Shaping a two-helix minibinder against a bacterial response regulator

A tyrosine sat on a loop at one edge of this site, beside a helical stretch rich in phenylalanine, valine and leucine, with charged residues around the rim. The target was a response regulator from a Bacillota bacterium, possibly just one domain of it, and the binder was a 74-residue minibinder. All the structures and outcomes here were model predictions, not experimental measurements.

The target sequence: MIRVLIADDYLPFRQVLKDFLETANPRLQVVVQASNGRDALNLLEKNPVDVALIDIRMPIMDGMELCRLIRKGWGQHIGIITYTGLNSPRLTAQALQTGADLHFVKPFELFALQSAVIKLGDSSKVAAVSVG

The starting binder: DDEEEEERRIEILIIIIAALIRELLRLLRRLRREAASGSGEKSAALRNVLRVLIQILFVFMQILPDIRRRFRRR

The binder's first helix lay along the target's V16, D19, F20 and T23, while its second crossed F13 and the loop from K106 to E109. That edge tyrosine was the target's Y10. Every swap was made on the binder, and each variant was compared with the reference, the best design up to that point.

We began with R51K and R68I, both in the second helix. R51 had rested on the target's F111, and R68 had hydrogen-bonded to its Y10. Predicted affinity roughly matched the reference, which stayed in place. Lysine kept the F111 contact, while isoleucine only grazed Y10, so that hydrogen bond seemed dispensable in this setting.

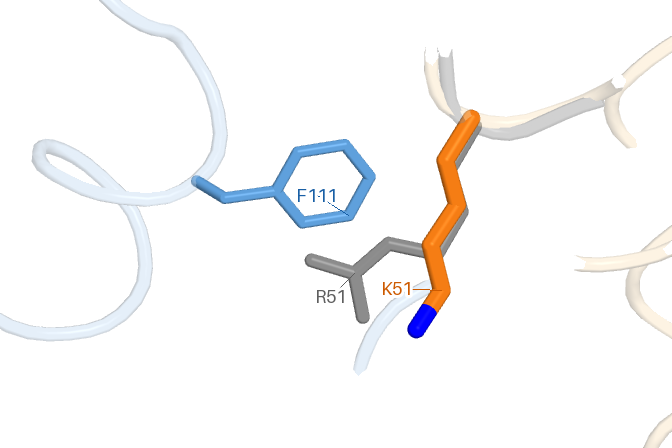
R51K near the target's F111, with the old side chain in gray, the new one in orange and the target in blue. Each close-up shows one of several predicted models, with close polar atoms joined by dashes; a bond that most other predictions lack is treated as absent in the text.

Consider Q62W. This glutamine lay against the target's F13, K106, P107 and F108, and hydrogen-bonded to the F108 backbone. The swap worsened predicted binding and was dropped. Tryptophan reached the target's Y83 but gave up the hydrogen bond, and the binder's F58 lost touch with the target's L17. The large ring may have disturbed the neighboring fit.

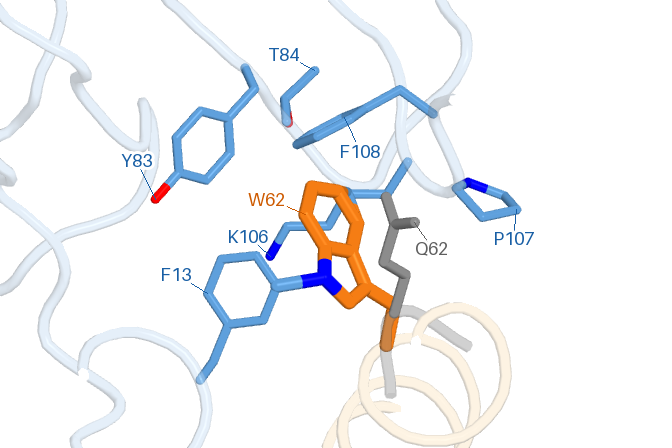
Q62W among the target's F13, Y83, K106, P107 and F108.

Next came L25H, P65M and R69Y together. L25 had covered the target's D19, F20 and T23, P65 had touched Y10, and R69 had sat close to the like-charged R57. The modelled hold on the target was stronger, and this variant became the reference. Histidine kept leucine's partners, methionine added F13, and tyrosine leaned on R57 and hydrogen-bonded to it. Relieving charge repulsion and removing a helix proline were both plausible gains, but no swap could be credited alone.

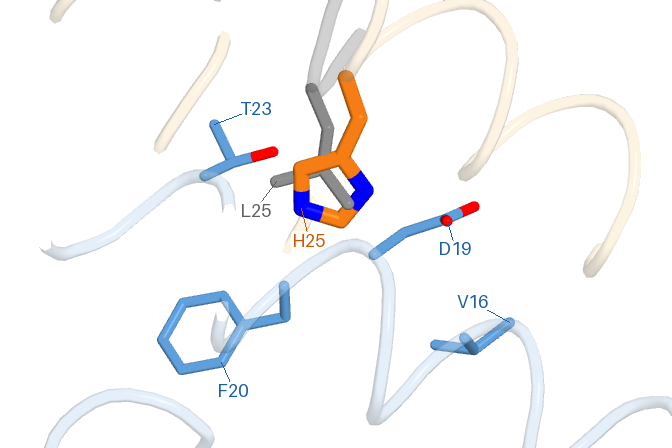
L25H beside the target's V16, D19, F20 and T23.

D66E lengthened an aspartate that only skimmed the target's G85 and L86. It was predicted to enhance affinity and was carried forward. Glutamate settled against G85 and formed a salt bridge with R57, although the binder's Y69 lost its hydrogen bond to that arginine. The extra methylene probably brought the negative charge within reach.

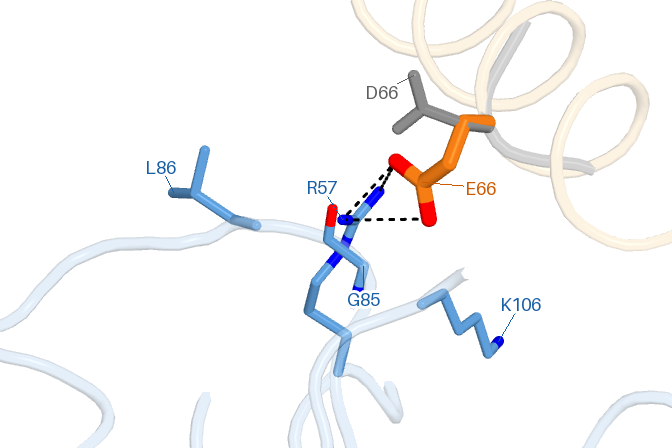
D66E with the target's R57, G85, L86 and K106.

R30K and R33K changed first-helix arginines that had no lasting contact with the target. With both in place, computed binding stayed about level, and the reference stood. The lysines found no partners either, as one might expect when charge is conserved away from the interface.

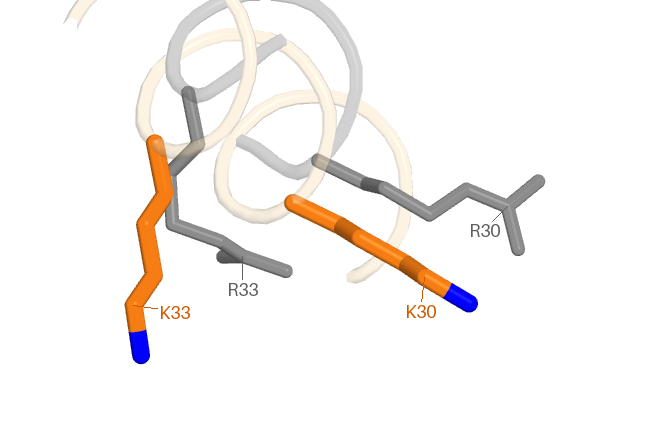
R30K and R33K, with no target residue close enough to be drawn.

The following variant paired M61V with Y69W. M61 had spread over the target's P12, F13 and V16, and Y69 had lain against R57. Predicted affinity decreased, and the pair was discarded. Tryptophan still met R57, but valine merely brushed F13. Lost reach at position 61 was the likelier cause, though the swaps were not separated.

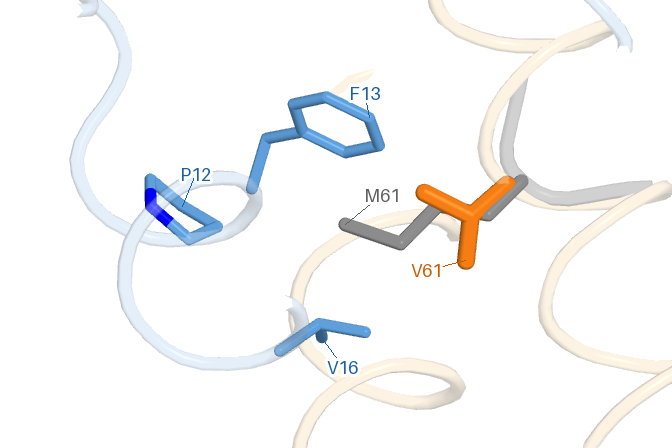
M61V facing the target's P12, F13 and V16.

Now consider R68I by itself, in a reference where the arginine made only glancing contact with the target's Y10. The swap tended to worsen computed binding and was not kept. Isoleucine had no persistent partner. So small a change in contacts did not explain the result, and the earlier tolerance of this swap had come in a different background, alongside R51K.

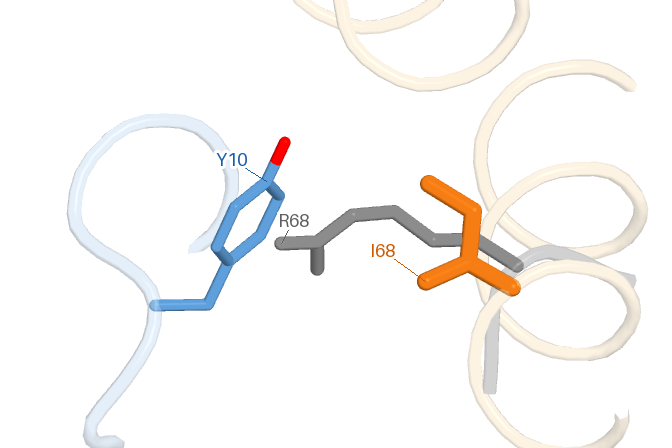
R68I near the target's Y10.

R32I, R47E and R51K arrived as a set. R32 had hydrogen-bonded to the backbone of the target's T23, while R47 and R51 had no regular partners in this reference. The predicted hold was essentially unchanged, so the set was left behind. Isoleucine just grazed T23, glutamate remained free, and lysine touched F111. Either these peripheral contacts mattered little or their effects cancelled.

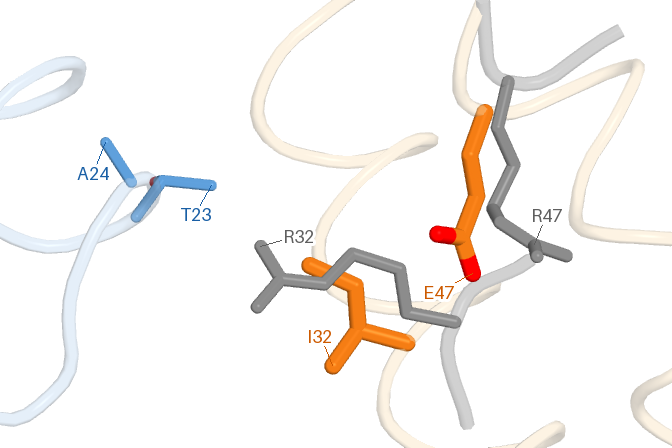
R32I and R47E, shown with the target's T23 and A24.

E66L replaced the glutamate that bridged to the target's R57 and rested on G85. The model classed it as affinity-lowering, and glutamate stayed. Leucine touched G85 and K106 but could form no salt bridge. Taken with the aspartate result, this suggested that position 66 needed both length and negative charge.

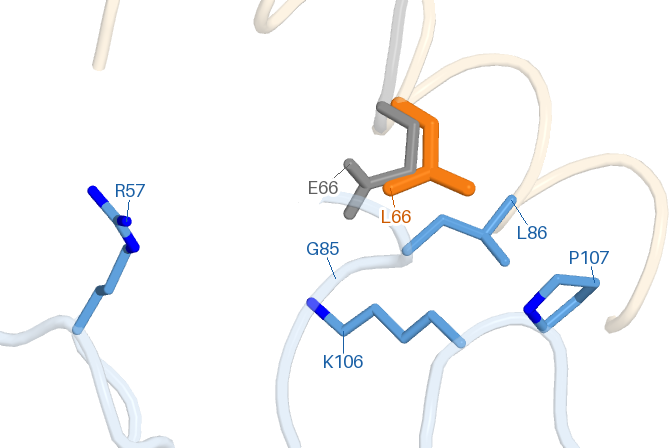
E66L amid the target's R57, G85, L86, K106 and P107.

Q62S shortened the glutamine that contacted the target's F13, K106 and P107 and bonded to the F108 backbone. With serine in place, predicted binding held about level, and the reference was retained. Serine touched only P107, but the binder's Q55 picked up a hydrogen bond to the F108 backbone, and its E66 and R68 met L86 and Y10, respectively. Q55 had gained that same bond in the tryptophan variant, so the bond alone could not explain the tolerance. A small polar residue may simply have left its neighbors room to adjust.

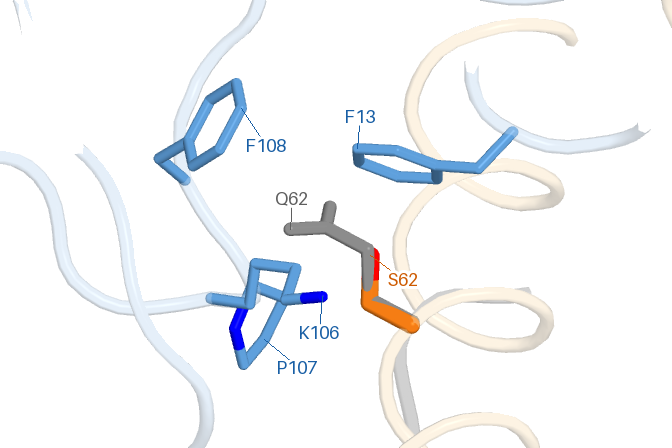
Q62S opposite the target's F13, K106, P107 and F108.

I54V and V59T altered a residue that skimmed the target's L110 and another that sat on P107. Computed affinity was close to that of the reference, and neither swap was adopted. Both contacts survived, while the binder's E11 and R68 reached Y10 and its I15 reached P12. Keeping the branched shapes was apparently enough.

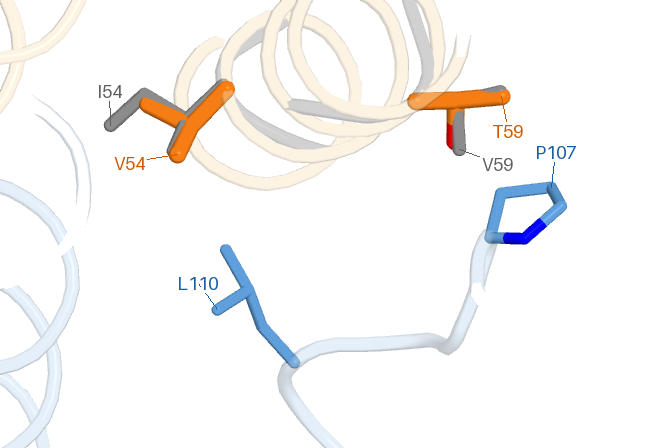
V59T and I54V by the target's P107 and L110.

Consider I15K with F58L. I15 had made no stable contact, whereas F58 had nestled among the target's F13, V16, L17, F108 and L110. The pair weakened predicted binding and was set aside. Lysine found no partner, and leucine kept V16 and L110 and added F20, but lost F13, L17 and F108. The smaller side chain probably filled this hydrophobic pocket less well, although I15K could have contributed.

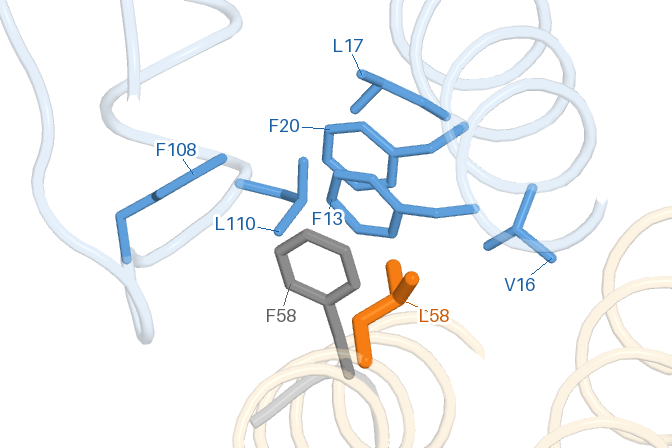
F58L in the pocket lined by the target's F13, V16, L17, F20, F108 and L110.

Q62Y, E66Y and Y69W placed new aromatic rings along the second helix. The old residues had supplied the bond to the target's F108 backbone, the salt bridge to R57 and further contact with R57. The modelled hold was far weaker, and the variant was rejected. Y62 retained only K106 and P107, while Y66 and W69 had no lasting partners. The binder's R29 and R32 also lost their hydrogen bonds to T23, hinting that the added bulk had shifted the whole binder.

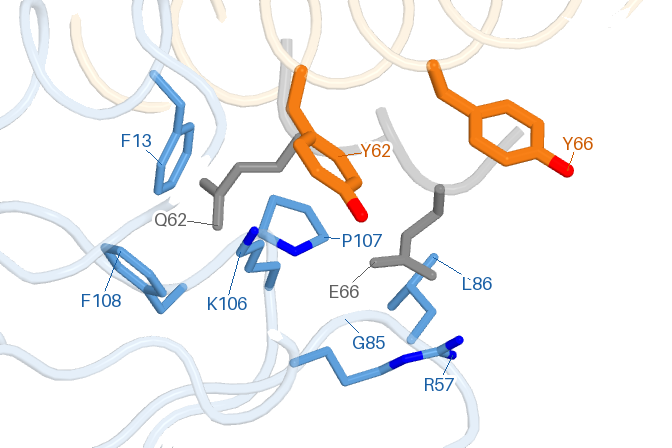
Q62Y and E66Y with the target's F13, R57, G85, K106, P107 and F108.

R22N and Q62I changed the arginine that formed a salt bridge with the target's D19 and the glutamine that bonded to the F108 backbone. This variant was predicted to lower affinity sharply and was not kept. Asparagine still hydrogen-bonded to D19, without the charge pairing, and isoleucine kept F13, K106 and P107, without the backbone bond. The first helix also loosened at the target's V16, D19 and T23. The lost salt bridge, the branched residue at 62, or both could have been responsible.

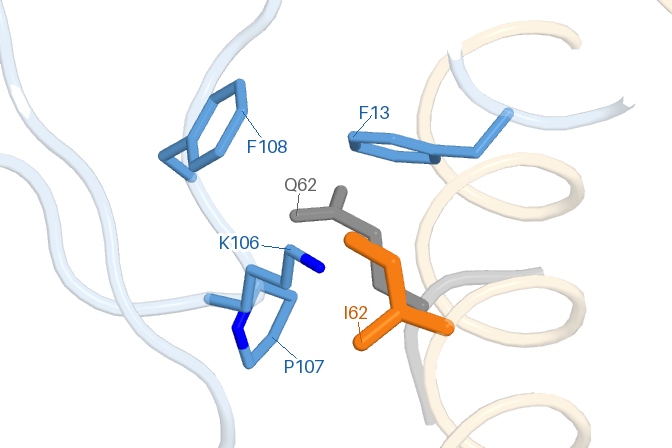
Q62I against the target's F13, K106, P107 and F108.

A18Y, R22K and F58M then came together. A18 had lightly touched the target's P12 and V16, R22 had paired with D19, and F58 had filled the hydrophobic pocket. With these swaps, predicted binding fell, and the reference stood. Tyrosine spread over P12, Q15 and V16, but lysine failed to hold D19, and methionine, while gaining F20, lost F13 and F108. Like leucine, it gave up those aromatic partners, which again pointed to the ring at 58 without isolating it.

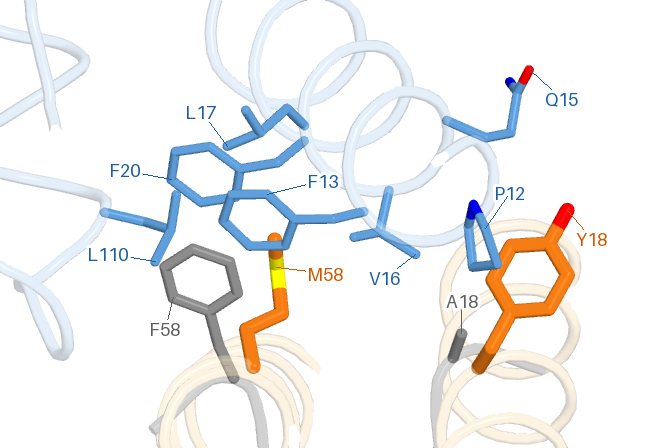
F58M and A18Y with the target's P12, F13, Q15, V16, L17, F20 and L110.

R32I returned, this time with F71L. R32 had bonded to the backbone of the target's T23, and F71 had made no consistent contact. Predicted affinity increased, and this variant became the reference. Isoleucine only brushed T23 and leucine had no partner, so the contacts did not explain the gain. R32I had earlier been part of a neutral set, but neither swap was tried alone.

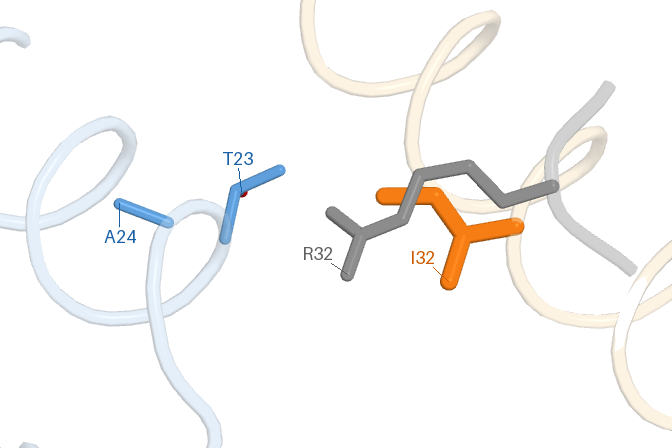
R32I next to the target's T23 and A24.

That was the best design overall, carrying L25H, R32I, P65M, D66E, R69Y and F71L. Its predicted binding was far better than that of the start, and its interface was modelled with confidence.

The final binder: DDEEEEERRIEILIIIIAALIRELHRLLRRLIREAASGSGEKSAALRNVLRVLIQILFVFMQILMEIRYRLRRR

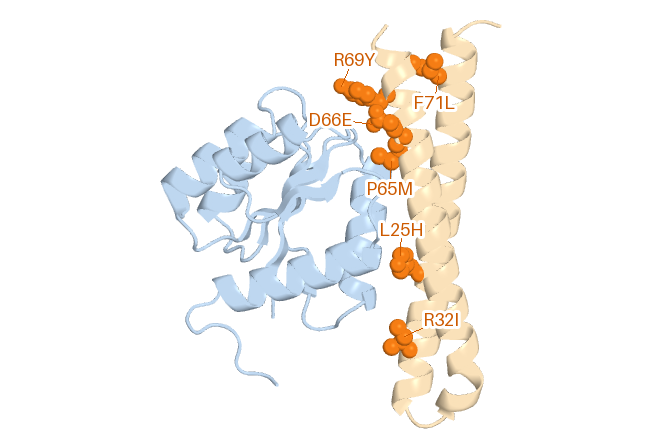
The final complex, with the target in pale blue, the binder in pale orange and the side chains that differ from the start as orange spheres.

So what did this target want? The predictions favored a hydrophobic center, with the binder's F58 reaching the target's F13, L17 and F108, and long, flexible methionines at 61 and 65 covering P12, F13, V16 and Y10. Around it they favored complementary charges: glutamate at 66 for the target's R57, the clearest single-swap gain, and arginine at 22 for D19. The best design also held the target's L110 backbone with Q55, covered F20 and T23 with H25, and set a neutral tyrosine at 69 against R57. Position 62 suited glutamine or serine.

The predictions argued against large or branched hydrophobic residues at 62, a short or uncharged residue at 66, and isoleucine at 68 in the improved background. Variants that gave up F58, M61 or R22 also fared worse, though each carried other swaps. Conservative changes at 30, 33, 51, 54 and 59 made little predicted difference.